Q: The target is a DUF982 domain-containing protein from an unclassified Rhizobium: MDKNYWPDPVALKLPELGIRTVENTYDAAAYLMEEWPVDHGEAYDRALRMCLLSIRGKKQPATARRAFIDAANEAHIHIKLAA

The starting binder is an antibody Fv: VH: EVQLVESGGGLIQPGGSLRLSCAASGFTVSDYYMSWVRQAPGKGLEWVSVIHLDGTIYYADSVKGRFTISRDNSKNTLYLQMSSLRAEDTAVYYCAREGRLSMDYWGQGTMVTVSS VL: DIQMTQSPFTLSASVGDRVTITCRASQSIDLFLNWYQQKPGKAPKLLIYATSWLHSGVPSRFSGSESGTDFTLTISSLQPEDFATYYCQQSSEYPSTFGQGTKVEIK

Co-folded model of the target and the binder:
């Protein structure tokens, strides 16, 4: 069970999947690896690293969440944050 | 289609200099970390150098001070300038693109032989 | 520097066998471990990145796992095209380092 839960989920519109809500770091990593429109970029690379480190307990889930948002912005993915 | 083509290898004497080129197509070299990896005959893989998106560069200790990685974005080409070559630099030299924290595409390599 | 120690150096197997290759890091590399396949006279090809994620087009018979600093590449049912040399690589820190390689040969 993934213990890297995000109390404030991130909703995003993915090119092939449509709208998805990301609620934890493991799912964020999976989207970056499997369903992302790009495979490069400084924010993308940082997001992958932060997610993997967070899964290993070396970074807080909030750090991974912030990096994921930055990667979405870099890739021009529309995102919604919980109000 | 992503393609990497190395060139510029050959036979050179110890102490000599040689410049390797890696022509990229199907992607923009400045969008990726770009690396050189070498393989001596019958041996394993050895990482040589990387250039980051922002131009930050790292080298293996064995080549530091003798090799220079660079890129020419207008030609979409990665380079490795080698000087003060030694017999132990004899290897096939590969350029590689780094995506998803890994070397996802490699060229076919160019052979450098350093021999008297 | 992080040393990557692969075992075995050579492995003889038959088509259909389950094959396991191990790579041990000299210190923590978290999940930053990649696996490559290389056939004679060819460039390496990425198989697995981030310990367990299959690169696009890689058959599902390949899998990766870890326990601490021990990383494992598994081929569940060896196919004729899988006879090759396999390398692990840590991408946690510079200098990036490879294992010495494991040659998988036909029995």

Where do they meet?

A: On a mostly helical site. With each chain numbered sequentially, the heavy chain covers the target's acidic stretch around Asp39 and Glu42 and reaches Leu48. The light chain covers target Leu52 and Leu53 and the basic Arg56 and Lys58. All structures and effects here are model predictions, untested by experiment.

Q: Following heavy L53I and light L31Y, how does the binder compare with the starting design?

A: It is predicted to bind better, and becomes the reference that further mutants build on. Heavy Ile53 rests against target Gly41 and Glu42, as the leucine does. Light Leu31 reaches only target Arg56, whereas the larger tyrosine also covers Leu52 and Ile55. Nearby, light Asp30 gains a salt bridge to target Arg56, and heavy Asp54 a backbone hydrogen bond with target Glu42. The wider packing may help, but neither mutation is isolated here.

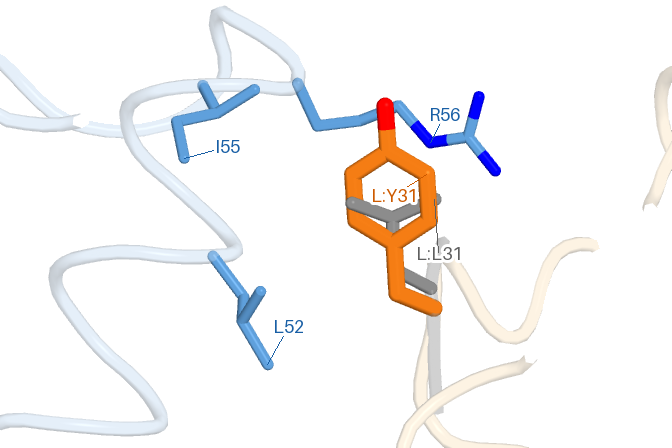
Light L31Y beside target Leu52, Ile55 and Arg56, with the old side chain gray, the new one orange and target residues blue. Here and below, any dashes link polar atoms that lie close in one sampled model; the description keeps to bonds found in a majority of the models.

Q: Would light S28Q strengthen the binder's grip?

A: No, predicted binding stays roughly where it is, and the reference keeps serine. Light Ser28 hydrogen-bonds to target Lys58, while glutamine only grazes Arg56 and Lys58, so that bond seems to contribute little.

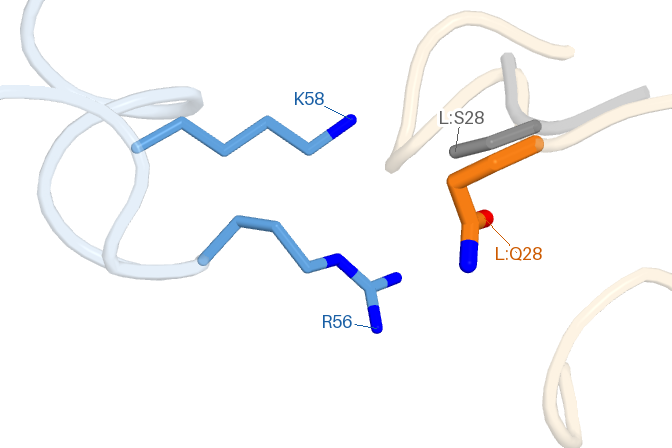
Light S28Q beside target Arg56 and Lys58.

Q: Tell me whether the mutant with heavy Y32I, light D30G and light Y31N gains or loses affinity.

A: It loses a great deal of predicted affinity. In the reference, heavy Tyr32 hydrogen-bonds to target Asp39 and His40, light Asp30 pairs with target Arg56 and Lys58, and light Tyr31 lies against the helix. The mutations strip away both rings and the charge. The mutant cannot be placed reliably on the target, so its contacts are unknown.

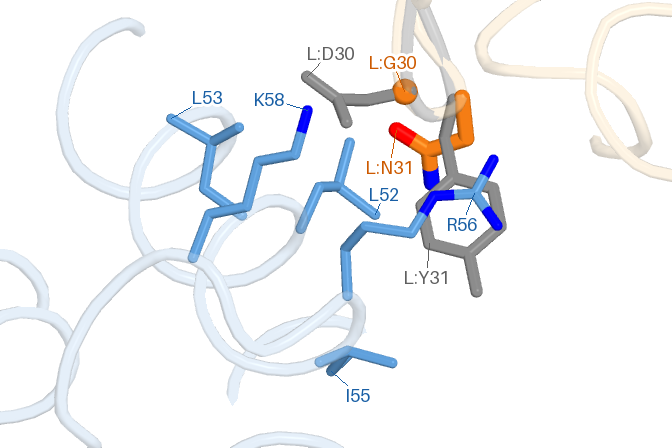
Light Y31N and D30G, laid onto the reference pose, with target Leu52, Leu53, Ile55, Arg56 and Lys58.

Q: What is your best estimate: does light Y31F strengthen, weaken or preserve binding?

A: Weakens, by this estimate. Phenylalanine touches the same target residues, Leu52, Ile55 and Arg56, but light Asp30 loses its salt bridge to Arg56. Since only the hydroxyl is removed, it may help position that neighboring charge pair.

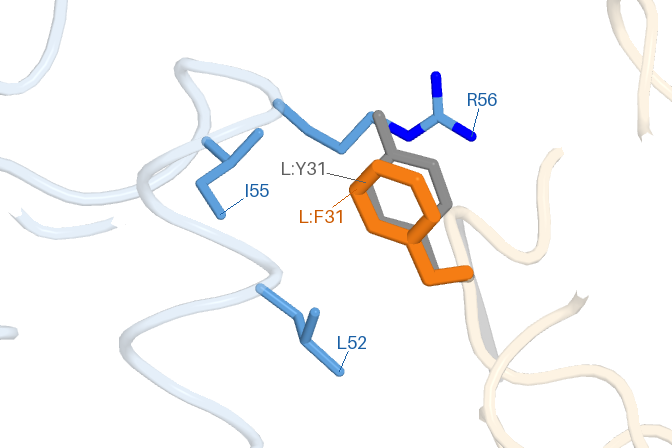
Light Y31F beside target Leu52, Ile55 and Arg56.

Q: Is light D30T an improvement over the reference?

A: No, it is a large predicted step backward. The aspartate lies against target Leu53 and forms salt bridges with Arg56 and Lys58; with neutral threonine, no dependable binding pose emerges. This single mutation suggests that the basic patch needs its carboxylate partner.

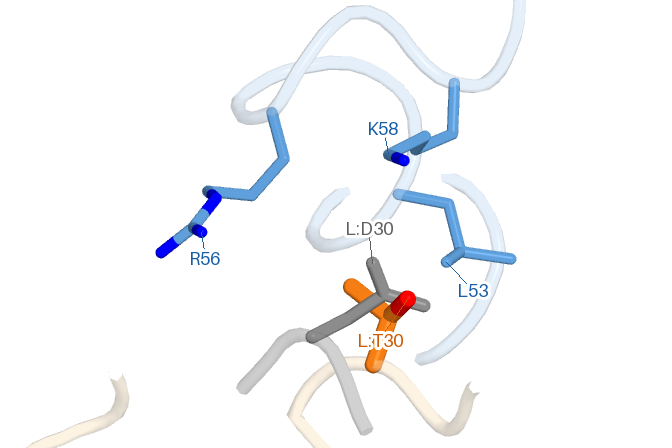
Light D30T beside target Leu53, Arg56 and Lys58.

Q: Does the mutant with heavy D54S, heavy R100Y and light Y31L retain, exceed or fall short of the reference's binding?

A: It falls far short in the prediction, and its placement is uncertain. Heavy Arg100 normally hydrogen-bonds to target Tyr44 and the Met33 backbone, which a rigid ring may struggle to reproduce. Light position 31 also reverts to the smaller leucine, and heavy position 54 loses its charge beside target Glu42, so the blame cannot be assigned.

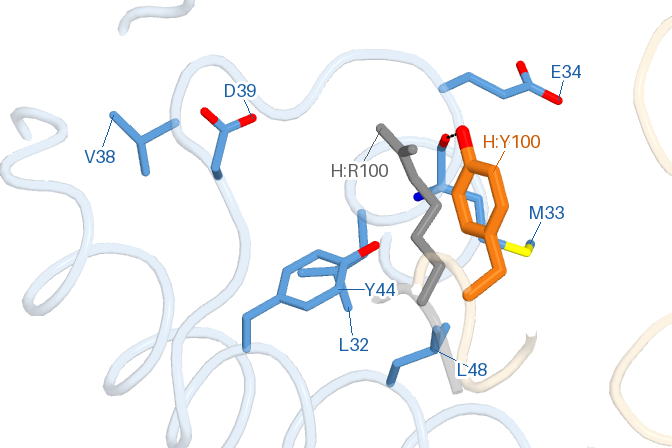
Heavy R100Y among target Met33, Asp39, Tyr44 and Leu48.

Q: Following heavy L101K, how does binding compare?

A: It is predicted to be far worse than the reference. The leucine nestles against target Leu48 and Arg49. Lysine yields no trustworthy pose, plausibly because it brings a positive charge to a hydrophobic contact beside an arginine.

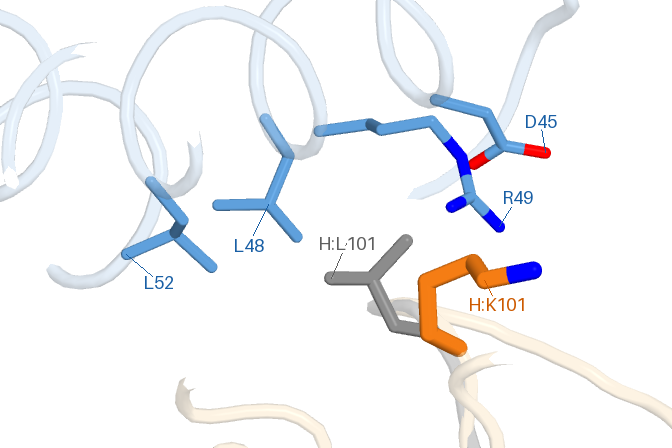
Heavy L101K beside target Asp45, Leu48, Arg49 and Leu52.

Q: Would heavy D31V, heavy Y32R and light F32L strengthen the grip?

A: No, they sharply weaken the modelled grip and leave the pose unresolved. In the reference, heavy Asp31 and Tyr32 meet target His40, while light Phe32 spreads over target Arg49, Leu52 and Leu53. Disturbing both patches together may be too much.

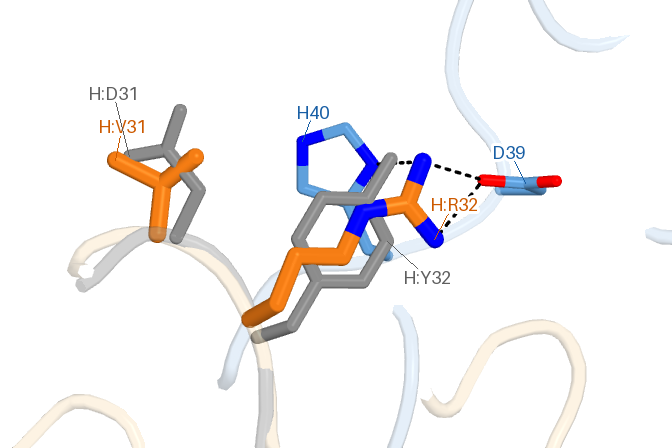
Heavy Y32R and D31V beside target Asp39 and His40.

Q: Does heavy R100M with light Y31W gain or lose affinity?

A: It loses heavily, by prediction, with no reliable pose. Methionine cannot make the arginine's side-chain hydrogen bonds to target Met33 and Tyr44, and tryptophan may be too bulky where tyrosine meets target Leu52, Ile55 and Arg56. Either could be responsible.

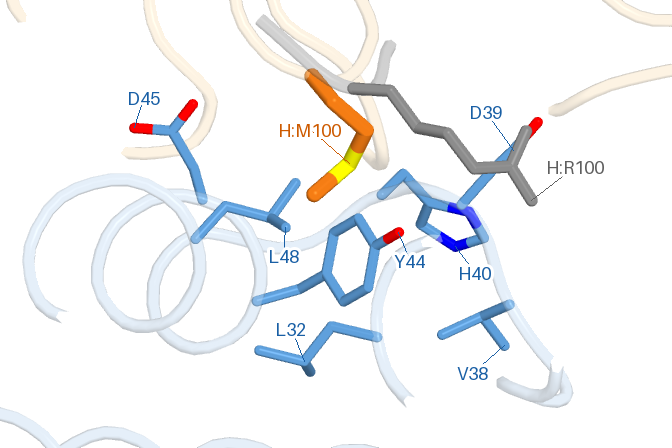
Heavy R100M, laid onto the reference pose, near target Asp39, Tyr44 and Leu48.

Q: How do you estimate that heavy Y33R, heavy G99L and light D30N affect binding?

A: They weaken it greatly, by this estimate. In the reference, heavy Tyr33 rests on target Asp45 and heavy Gly99 just brushes target Asp39. The new contacts are uncertain, but asparagine lacks the charge that light Asp30 offers target Arg56 and Lys58. That fits light D30T, though the heavy mutations may also hurt.

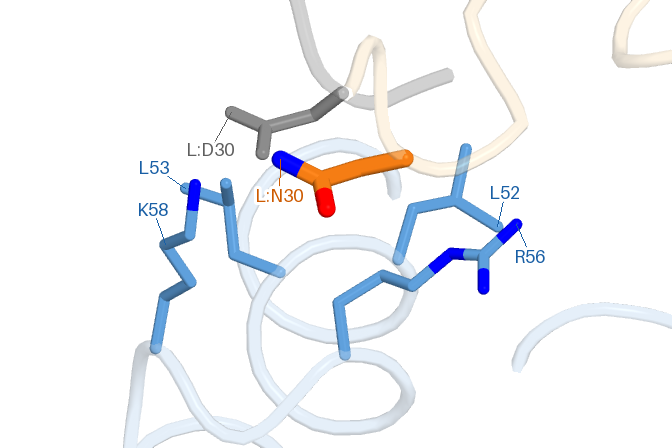
Light D30N beside target Leu52, Leu53, Arg56 and Lys58.

Q: Is the mutant with heavy D31F, Y33L and L101Y an improvement?

A: No, the prediction is a major setback. The original residues touch target His40, Asp45 and the Leu48–Arg49 pair, respectively. Tyrosine might crowd the space heavy Leu101 fills, but without a credible pose the cause remains open.

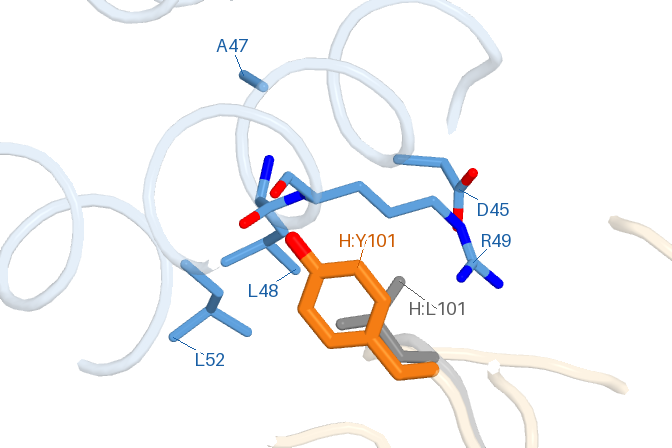
Heavy L101Y, laid onto the reference pose, near target Asp45, Leu48, Arg49 and Leu52.

Q: Does heavy D54S alone retain, exceed or fall short of the reference's binding?

A: It is predicted to exceed it, and becomes the new reference. Aspartate holds a negative charge close to target Glu42. Serine keeps the backbone hydrogen bond and adds another hydrogen bond to that glutamate, apparently trading repulsion for attraction. The earlier loss with heavy R100Y and light Y31L therefore probably stems from one or both of those companions.

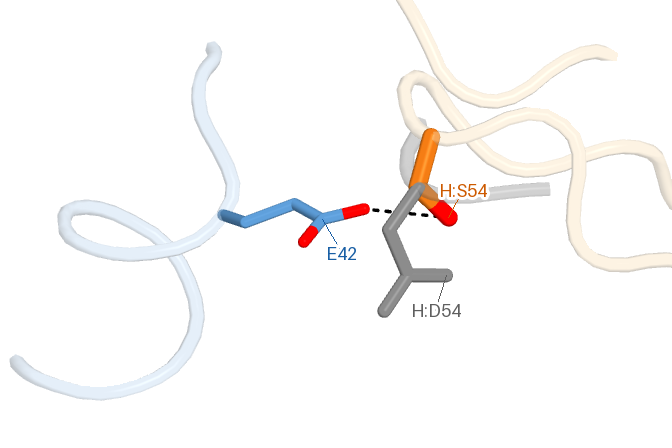
Heavy D54S beside target Glu42.

Q: Following heavy H52K, heavy R100K and light S96T, how does the binder compare?

A: It binds better in the prediction, and all three mutations enter the reference. Heavy Lys100 keeps the hydrogen bond to the target's Met33 backbone and the packing against Asp39 and Tyr44, but gives up arginine's Tyr44 hydrogen bond and Leu48 contact. Heavy position 52 only skims target Glu42 before and after, and light position 96 makes no lasting contact. The contacts do not explain this gain.

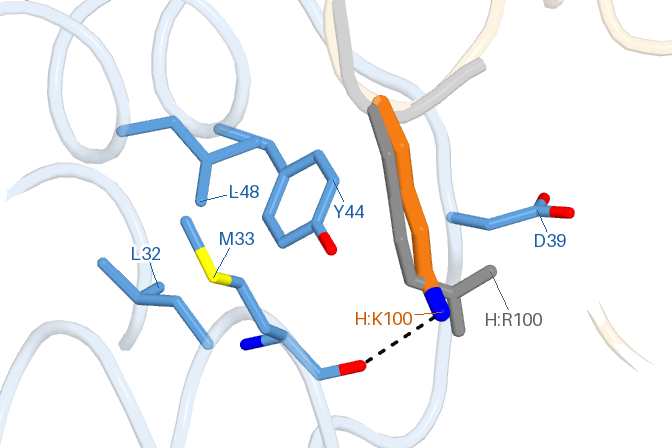
Heavy R100K among target Met33, Asp39, Tyr44 and Leu48.

Q: Would heavy I53Y with light D30E strengthen the grip?

A: No, the predicted grip is much weaker. Heavy Tyr53 adds hydrogen bonds to target Asp45 and the Gly41 backbone, yet heavy Tyr33 comes away from target Glu42 and Asp45, and heavy Ser54 loses its backbone bond. Light Glu30 keeps the salt bridge to target Arg56 but not to Lys58. The new bonds seem not to repay what is displaced.

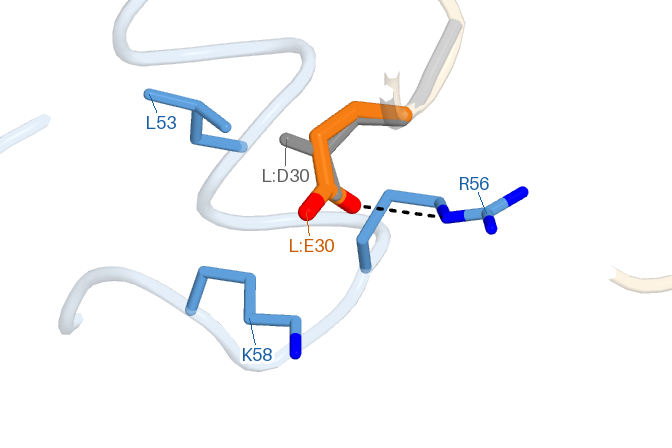
Light D30E beside target Leu53, Arg56 and Lys58.

Q: Does the mutant with heavy I53P, heavy L101A and light S28Q gain or lose affinity?

A: It loses predicted affinity. Proline gives up contact with target Gly41, alanine no longer reaches target Leu48, and glutamine drops the hydrogen bond to target Lys58. The salt bridge from light Asp30 to target Arg56 also goes. Since light S28Q alone is about neutral in an earlier reference, the thinner heavy-chain packing is the likelier cause.

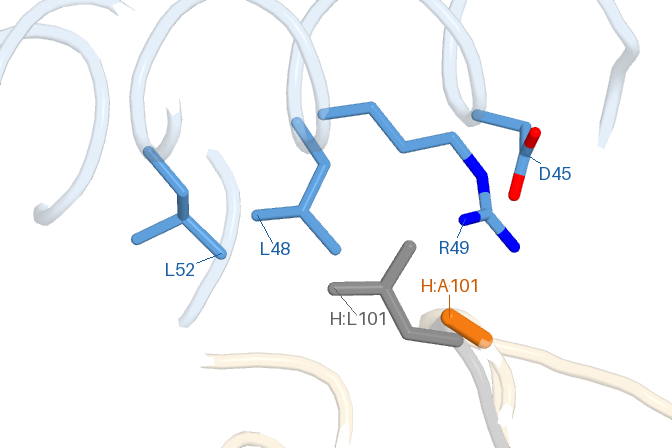
Heavy L101A beside target Asp45, Leu48, Arg49 and Leu52.

Q: Would you estimate that heavy Y32R, heavy Y33K and light D30E strengthen, weaken or preserve binding?

A: They weaken it severely, by this estimate. Replacing the tyrosines, heavy Arg32 and Lys33 form salt bridges with target Asp39 and Asp45, respectively. However, heavy Arg97 loses its own bridge to Asp39, and the lysine sits near the like-charged target Arg49. Light Glu30 again misses the bridge to target Lys58, hinting that length matters as well as charge.

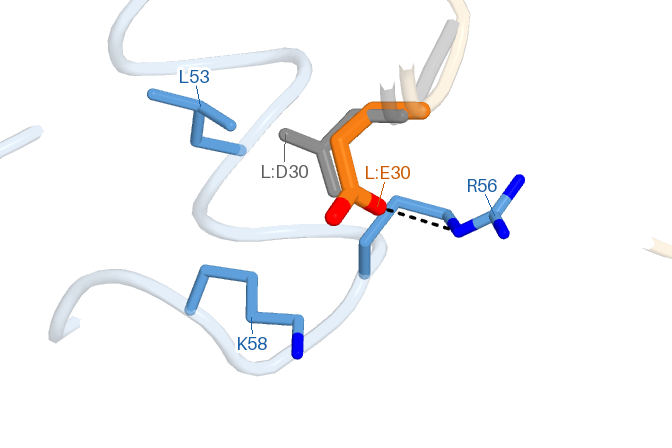
Light D30E with target Leu53, Arg56 and Lys58.

Q: Does heavy R97H with light F32P retain, exceed or fall short of the reference's binding?

A: It is expected to fall far short, and no pose is convincing. Histidine, shorter and mostly neutral, is unlikely to preserve the salt bridge to target Asp39. Proline removes the aromatic ring covering target Arg49, Leu52 and Leu53 and may distort the light-chain loop. Their effects cannot be separated.

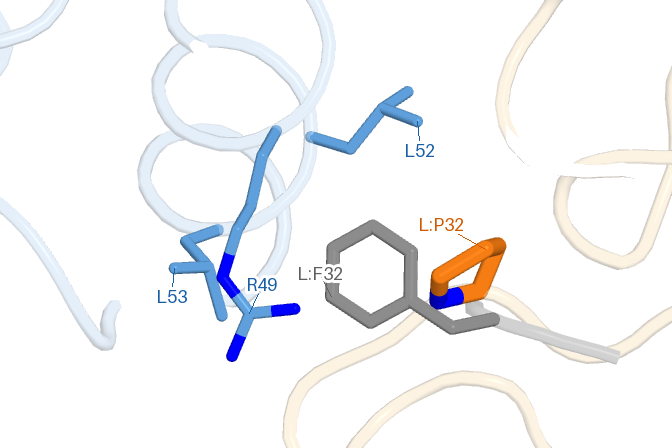
Light F32P beside target Arg49, Leu52 and Leu53.

Q: Which design comes out best overall?

A: The one carrying heavy H52K, L53I, D54S and R100K with light L31Y and S96T. It is predicted to bind far better than the start, with a confidently modelled interface.

Its sequence is: VH: EVQLVESGGGLIQPGGSLRLSCAASGFTVSDYYMSWVRQAPGKGLEWVSVIKISGTIYYADSVKGRFTISRDNSKNTLYLQMSSLRAEDTAVYYCAREGKLSMDYWGQGTMVTVSS VL: DIQMTQSPFTLSASVGDRVTITCRASQSIDYFLNWYQQKPGKAPKLLIYATSWLHSGVPSRFSGSESGTDFTLTISSLQPEDFATYYCQQSSEYPTTFGQGTKVEIK

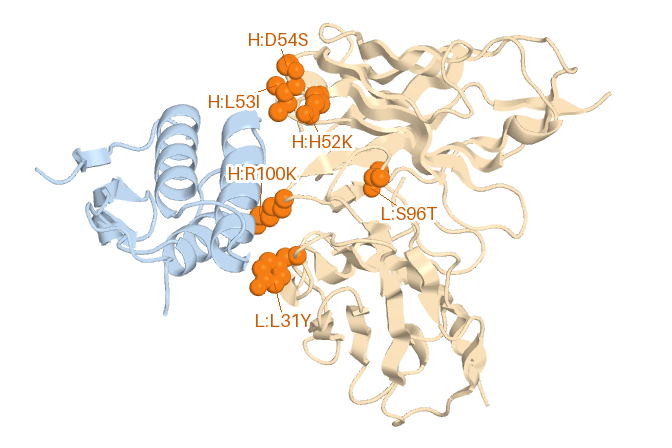
The final complex, with the target pale blue, the binder pale orange and side chains that differ from the start as orange spheres.

Q: What does this target want from a binder?

A: On the light chain, the predictions favor Asp30 against target Arg56 and Lys58, and Tyr31, hydroxyl included, over target Leu52, Ile55 and Arg56. On the heavy chain, they favor hydrophobic Leu101 against target Leu48 and Arg49, and a small neutral hydrogen-bond donor, Ser54, beside target Glu42. Single mutations support each of these.

Combined mutations give less direct support for aromatic rings at heavy 32, heavy 33 and light 32, for heavy Arg97 paired with target Asp39, and for lysine or arginine at heavy 100 reaching the target's Met33 backbone.

The predictions disfavor an acid at heavy 54, a positive charge at heavy 101 and replacing light Asp30, probably even with glutamate. They also caution against adding hydrogen bonds or salt bridges at the expense of existing contacts.